# Fitting a nanobody to a Dickeya DUF2799 protein

The site on this DUF2799 domain-containing protein from Dickeya is mostly helical, with aromatic rings lying among acidic and basic side chains. A binder must cover the greasy surface without stranding the charges beside it. All structures and binding changes here are computed, and none is confirmed by measurement.

Target sequence, possibly one domain of the protein: MTKVMVLTALILSLTGCQTAPDITCNNDGNRFWYEAGYNDATSGAIVKDNETLSEWSGRPEIDRHAYLAGYRAGQMELCHTDTLANWGSSGKPFPSGCDSVQDTEKLRKIWQSAIDQTHISAKS

Starting nanobody: QVQLQESGGGLVQAGGSLRLSCAASGSTSRIFVMGWYRQAPGKEREFVAGIFSLGYTNYADSVKGRFTISRDNDTVYLQMNSLKPEDTAVYYCAAAKRMVRISGLDYDYWGQGTQVTVSS

Predicted complex (target, then binder):
């Protein structure tokens, strides 16, 4: 019994989740999916479905809630006038995550103006 | 912009070991995934191992149990044990700031490569 409990605890610490029946599980898996979502959004990538997330990470289970929470946080950071002006000045396509925010039309105009200005400057 | 520099390649006898390092420099904040690839003469570049920011790893079947990928901040390592002549290749480091297929070729940044030669 004691040796089995020690092995079980070691296995659980490798997975990072220590609490059973818990509405929140703070482990590396939760943080991983949050970070995946945040990095997708701030990189301009479209939100991914569960099949794609599983295939691309090589992990059979994903935390959809954590991924979407991270994605939303990345949207809040990227989808602003200043950040999208810089984005457009760098020649990057309009970020997919900014298509779904409330101010998307205003932001697209800011981005378009910045991208157009780089062409005008190059011609001068 | 991220620059990747591999080191630690060389000539080694079959059954031997090597440890490759890849240092990232430049705008390295938020590198999400790093990986090792290899390309033998006349072959396509192939996945060897990958590691996500929180230490989750994947390996090609041909290297499982022999190679170990690890990461310390912006440096990724590949410990290669029980080397075989078939492991002879140029080894490339790759990195991305976003979710990419860990075994795919969609990484944003690539190193110049380091030669590994395993003699029988």
């Amino acid at each position: 019994m004691t040796k089995v409990m020690v092995l079980t605890a070691l296995i659980l610490s490798l997975t990072g989740c220590q609490t059973a029946p818990d509405i929140t599980c703070n482990n590396d898996g939760n943080r991983f999916w949050y970070e995946a979502g945040y990095n997708d959004a701030t990189s301009g990538a479209i939100v991914k479905d569960n099949e794609t997330l599983s295939e691309w990470s090589g992990r059979p289970e994903i935390d959809r809630h954590a991924y979407l929470a991270g994605y939303r946080a990345g949207q809040m950071e990227l989808c602003h006038t200043d950040t999208l002006a810089n984005w457009g000045s760098s020649g990057k396509p309009f970020p997919s995550g900014c298509d779904s925010v409330q101010d998307t039309e205003k932001l697209r105009k800011i981005w378009q103006s910045a991208i157009d200005q780089t062409h005008i400057s190059a011609k001068s | 912009q991220v620059q990747l520099q591999e080191s630690g390649g060389g000539l080694v006898q079959a059954g031997g070991s090597l440890r490759l390092s890849c240092a990232a420099s430049g705008s390295t904040s938020r590198i999400f995934v790093m990986g090792w690839y290899r390309q033998a003469p006349g072959k396509e570049r192939e996945f060897v191992a990958g590691i996500f920011s929180l230490g989750y790893t994947n390996y090609a079947d041909s290297v499982k149990g022999r190679f170990t990928i690890s990461r310390d901040n912006d440096t990724v390592y590949l410990q290669m044990n029980s080397l075989k002549p078939e492991d002879t290749a140029v080894y490339y480091c790759a990195a991305a700031k976003r979710m990419v297929r860990i075994s795919g070729l969609d990484y944003d940044y690539w190193g110049q490569g380091t030669q590994v030669t395993v003699s029988s």

Numbering is sequential along each chain and follows no antibody scheme. Residues belong to the binder unless marked as the target's.

## Met99 to Phe and Ile102 to Pro

Benchmarked against the starting design, this mutant ranks higher for predicted binding and becomes the running best. In CDR3, Phe99 keeps methionine's contacts with target Lys48, Trp56 and Ser57 and its backbone hydrogen bond to target Asp40. It adds contact with target Ala36 and Leu53, plus a backbone bond to Lys48.

Pro102 rests against target Trp56 but gives up isoleucine's backbone bond to it, and Tyr56 loses its bonds to the target backbone at Asp28 and Gly29. The ring's wider reach may outweigh these losses, though neither change is tested alone.

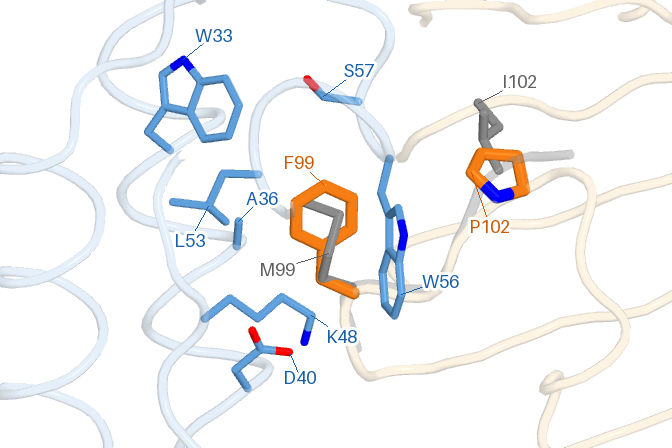
Met99 to Phe and Ile102 to Pro near target Leu53 and Trp56, with old side chains gray, new ones orange and target residues blue. In every panel, a dashed line is a polar contact in that particular model; the text follows the consensus of the predictions, so the two can differ.

## Ser103 to Tyr and Asp106 to Pro

With these changes, predicted binding is sharply diminished, and no reliable complex emerges. Neither original CDR3 residue touches the target steadily, so contacts do not explain the loss. Added bulk or proline's constrained backbone may reshape the loop.

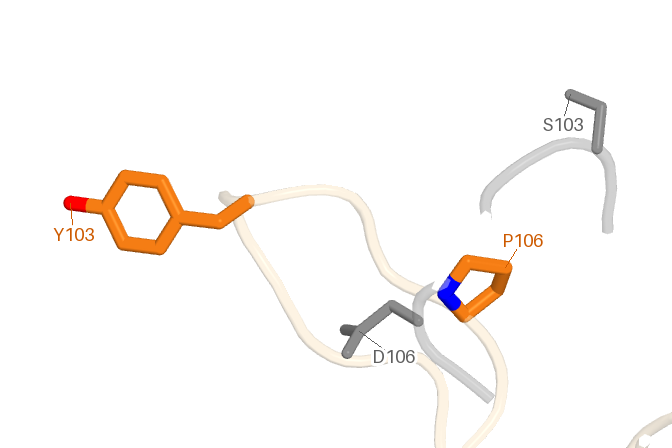
Ser103 to Tyr and Asp106 to Pro laid onto the earlier pose, with no target residue close enough to draw.

## Arg98 to Ser

Once serine replaces Arg98, expected affinity is far lower and the binder's placement becomes uncertain. The arginine lies against target Ser43, which a short side chain may not reach. So modest a contact hardly explains the drop, and Arg98 may also support CDR3.

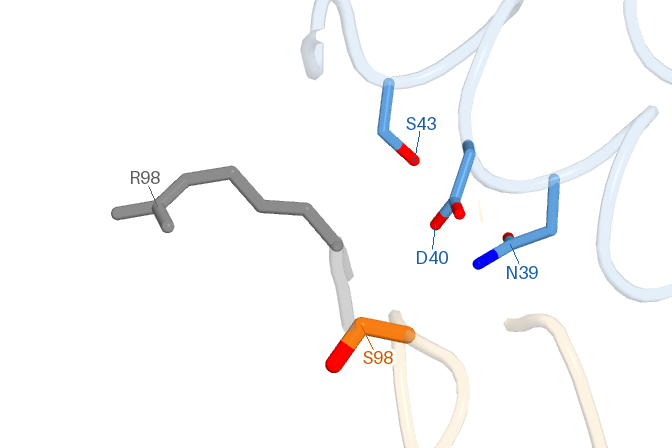
Arg98 to Ser beside target Asn39, Asp40 and Ser43.

## Phe99 to Gln

The Gln99 variant loses much of its predicted affinity and has no dependable binding geometry. Phenylalanine sits among target Ala36, Leu53 and Trp56, where a flexible, polar amide is probably a poor substitute for a flat hydrophobic ring.

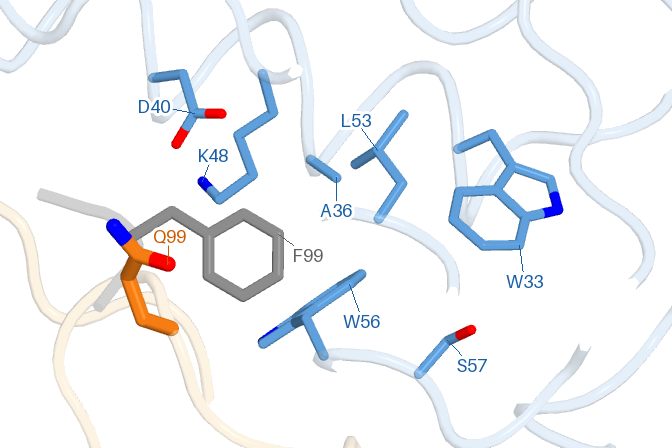
Phe99 to Gln among target Ala36, Asp40, Leu53 and Trp56.

## Leu54 to Phe

For Leu54 to Phe, the predicted outcome is a gain of affinity, making this the running best. In CDR2, leucine touches target Arg31 and Phe32, and the larger ring extends to target Glu35 as well. Ser53 loses its hydrogen bond to that glutamate, while Phe99 trades its backbone bonds for simple contact with target Asp40. Broader coverage apparently makes up for the lost bonds.

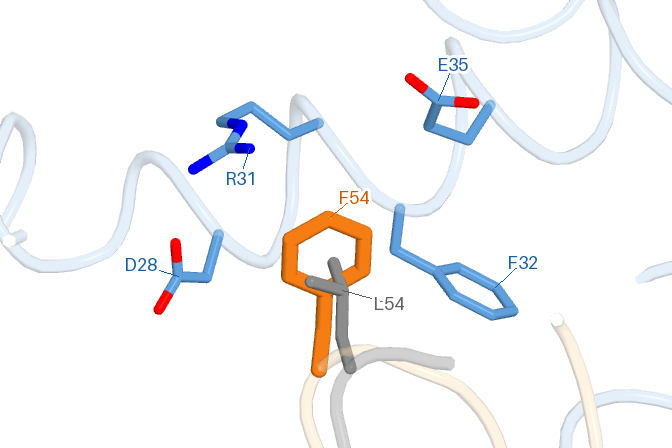
Leu54 to Phe beside target Arg31, Phe32 and Glu35.

## Phe54 to Arg and Pro102 to Leu

Against the running best, this mutant ranks about equally for predicted binding and is not kept. Arg54 still touches target Arg31 and Phe32 and forms a salt bridge with target Glu35, but brings like charge close to Arg31. Leu102 restores the backbone bond to target Trp56, Ser53 bonds to Glu35 again, and Arg101 meets target Glu55. Repulsion and the loss of the ring may offset these additions.

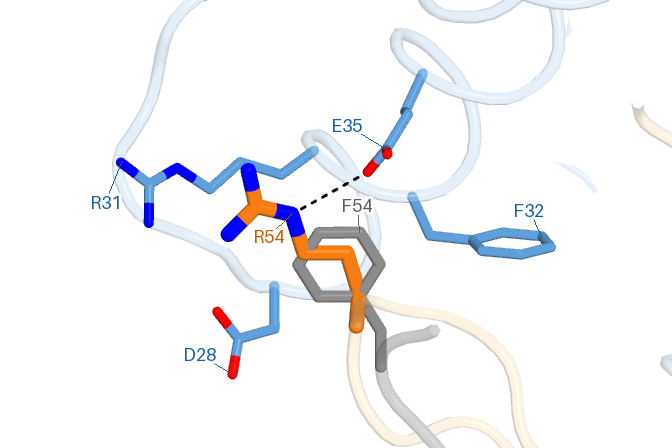
Phe54 to Arg beside target Arg31, Phe32 and Glu35.

## Asn58 to Leu and Phe99 to Leu

Modelled binding is greatly diminished in this mutant, which finds no convincing fit. Asn58 in CDR2 only grazes the target around Ser57, whereas Phe99 is extensively engaged. Branched leucine may fail to fill the ring's place despite being hydrophobic, although Leu58 could also be responsible.

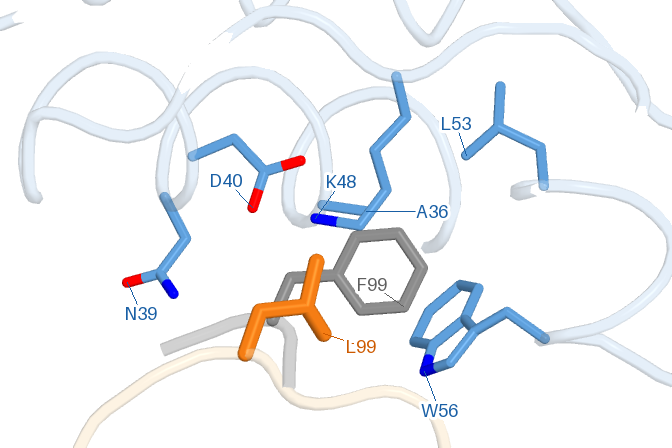
Phe99 to Leu near target Ala36, Leu53 and Trp56.

## Tyr56 to Gly and Phe99 to Met

Once both changes are in, expected affinity is much lower, with no trustworthy docking. Glycine removes the CDR2 ring that lies against target Phe32 and Arg59, and methionine replaces the ring beside target Leu53. The starting design accommodates Met99, which casts suspicion on Gly56 without isolating it.

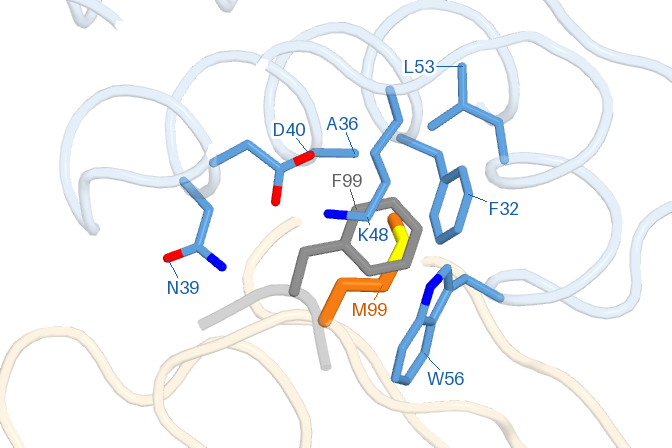
Phe99 to Met near target Ala36, Leu53 and Trp56.

## Lys97 to Asn and Arg98 to Tyr

This variant loses heavily in predicted affinity, and its position on the target is unresolved. Lys97 only brushes target Asn39, and Arg98 touches target Ser43. Both positive charges disappear, which may matter against an acid-rich site. Tyrosine's bulk, at least in this pairing, does not stand in for arginine.

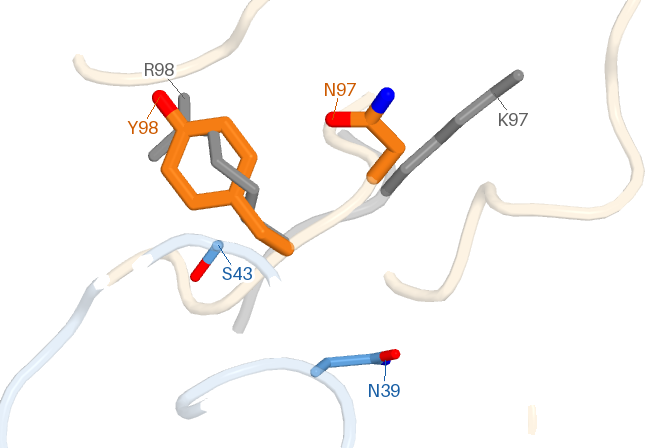
Lys97 to Asn and Arg98 to Tyr laid onto the earlier pose, near target Asn39 and Ser43.

## Tyr56 to His and Arg101 to Glu

Here the predicted outcome is a large loss of affinity, without a credible complex. Histidine offers target Phe32 and Arg59 a smaller, more polar ring. In the running best, Arg101 of CDR3 leans on target Trp56 and forms a salt bridge with target Glu55, which a glutamate would likely repel. Either change could account for the loss.

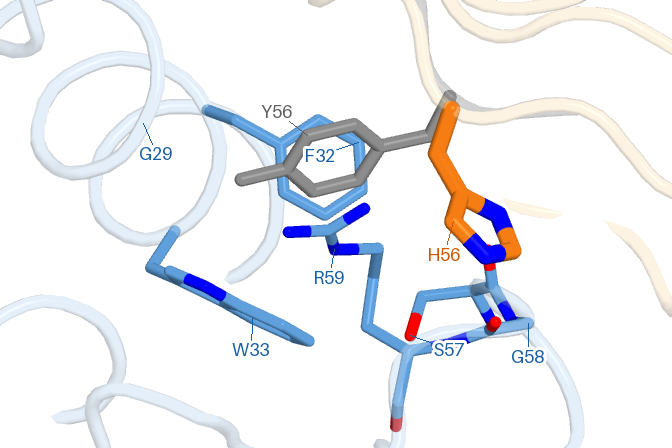
Tyr56 to His laid onto the earlier pose, near target Phe32 and Arg59.

## Phe52 to Tyr and Phe54 to Asn

Compared with the running best, this mutant ranks about level for predicted binding and is set aside. Tyr52 keeps the ring's contacts with target Phe32 and Ser57 and adds a hydrogen bond to the backbone of target Trp56. Asn54 retains target Phe32 but loses Arg31 and Glu35, while Ser53 regains its bond to that glutamate. The polar gains may balance the lost coverage.

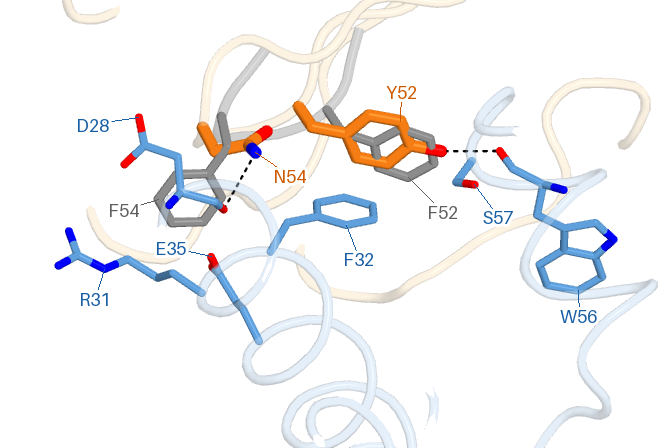
Phe52 to Tyr and Phe54 to Asn near target Arg31, Phe32, Glu35 and Trp56.

## Ser53 to Asn

With Asn53, predicted binding is roughly preserved, and the running best stands. Serine makes only glancing contact with target Phe32, while the longer asparagine hydrogen-bonds to target Glu35. Phe54 loses touch with that glutamate, so one interaction seems to replace another.

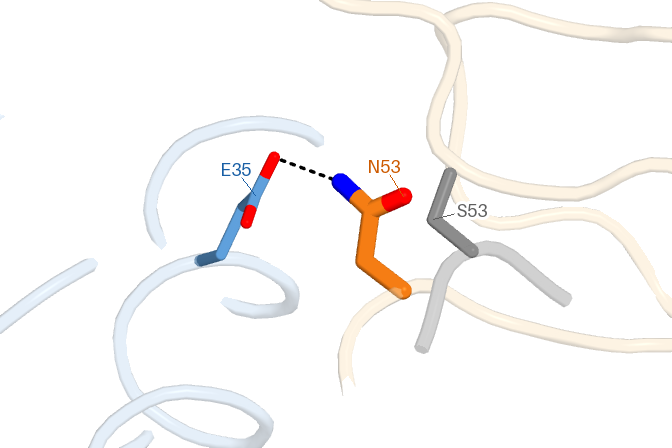
Ser53 to Asn beside target Glu35.

## Phe32 to Asn

Once the binder's Phe32 becomes asparagine, expected affinity is far lower and no clear binding mode remains. This CDR1 ring covers the target's own Phe32, along with its Glu35 and Ala36. A small amide probably leaves that stretch of helix poorly covered.

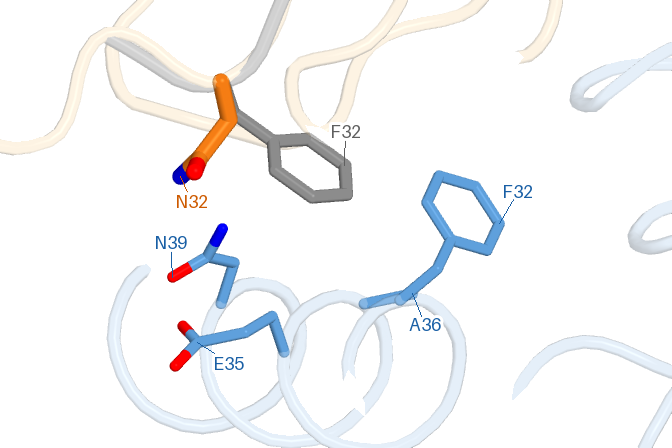
Binder Phe32 to Asn laid onto the earlier pose, near target Phe32, Glu35 and Ala36.

## Ser53 to Asn and Pro102 to Ile

This variant gains predicted affinity and becomes the running best. Asn53 bonds to target Glu35, and Phe99 regains contact with target Ser57. Ile102, the starting residue, has the backbone NH that proline lacks and recovers the backbone bond to target Trp56.

Since Asn53 alone makes little difference, isoleucine appears to tip the balance, though it may need Asn53 to do so. The bond is no guarantee, as Leu102 also forms it, alongside Arg54, without a net gain.

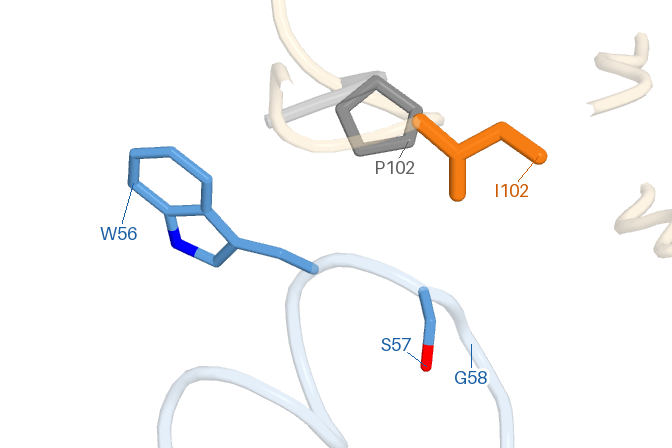
Pro102 to Ile beside target Trp56, Ser57 and Gly58.

## Asn58 to Asp and Arg101 to Ile

The predicted outcome for this pair is a steep loss of affinity, with the complex left in doubt. Asn58 scarcely reaches target Gly58, and aspartate adds negative charge. Isoleucine could still touch target Trp56 but cannot replace arginine's salt bridge to target Glu55, a plausible but unisolated cause.

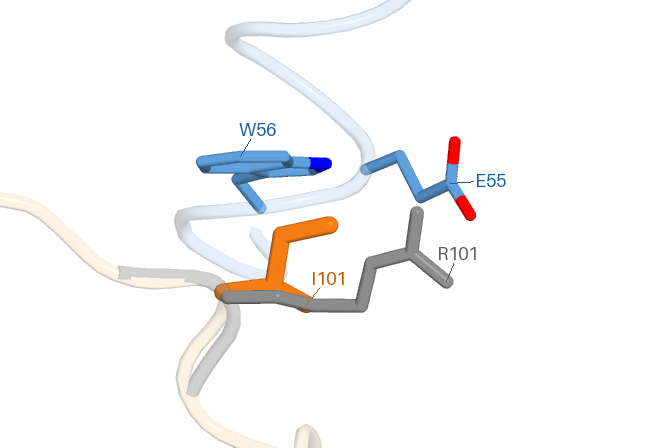
Arg101 to Ile laid onto the earlier pose, beside target Glu55 and Trp56.

## Phe32 to Asn and Arg101 to Asn

Benchmarked against the running best, this mutant ranks far lower for predicted binding and cannot be placed reliably. It removes both the ring covering target Ala36 and the charge paired with target Glu55. Asn32 alone is already very damaging in an earlier design, so this says little about Arg101.

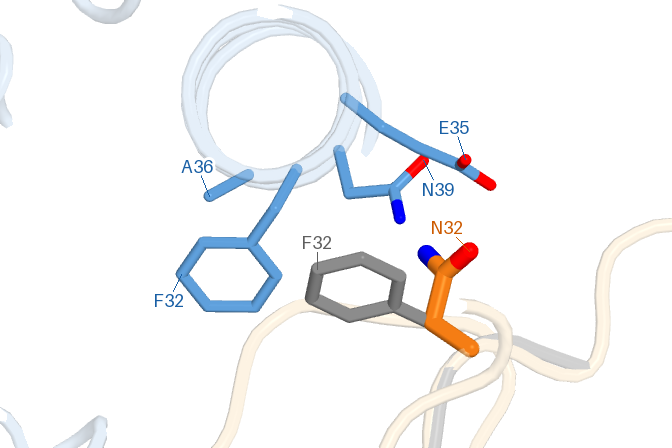
Binder Phe32 to Asn laid onto the earlier pose, near target Phe32, Glu35 and Ala36.

## Phe99 to Arg

With Arg99, modelled binding is severely diminished and the binder has no well-defined position. Although target Asp40 offers an opposite charge, the ring being replaced also contacts target Ala36, Leu53 and Trp56. Burying a charge there is probably costly.

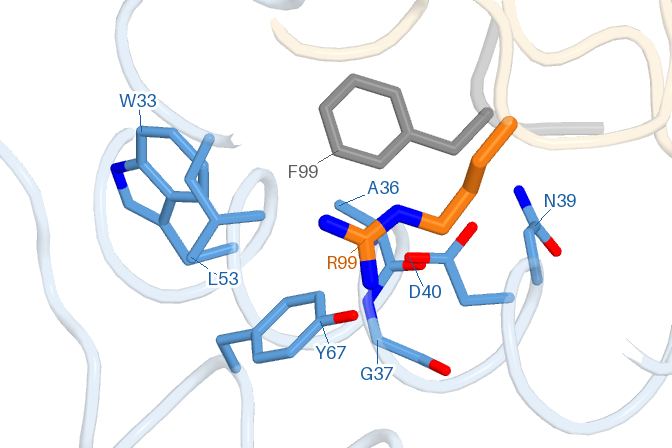
Phe99 to Arg near target Ala36, Asp40 and Leu53.

## What the target wants from a binder

The best design carries Ser53 to Asn, Leu54 to Phe and Met99 to Phe. Its predicted binding is far stronger than that of the starting design, and its modelled interface is well defined.

Final nanobody: QVQLQESGGGLVQAGGSLRLSCAASGSTSRIFVMGWYRQAPGKEREFVAGIFNFGYTNYADSVKGRFTISRDNDTVYLQMNSLKPEDTAVYYCAAAKRFVRISGLDYDYWGQGTQVTVSS

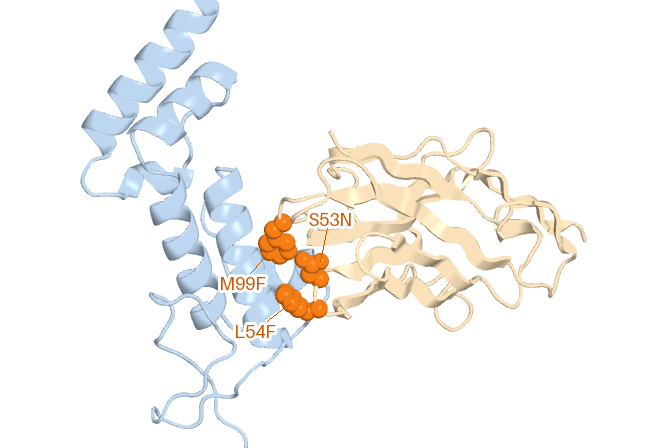
The final complex, with the target pale blue, the binder pale orange and side chains that differ from the start as orange spheres.

The predictions favor aromatic rings at binder positions 32, 52, 54 and 56, gathered around target Phe32, and phenylalanine at 99 against target Ala36, Leu53 and Trp56. Position 54 is comparatively forgiving, accepting polar residues when paired with other changes.

Around this core, they favor Asn53 bonding to target Glu35 together with Ile102, whose backbone pairs with target Trp56. They support keeping Arg98 by target Ser43 and, on evidence from paired changes only, Arg101 by target Glu55.

They argue against polar side chains at 32 or 99, shrinking Tyr56, and removing CDR3's positive charges. Even CDR3 positions that make no steady contact with the target call for caution with bulky residues or proline.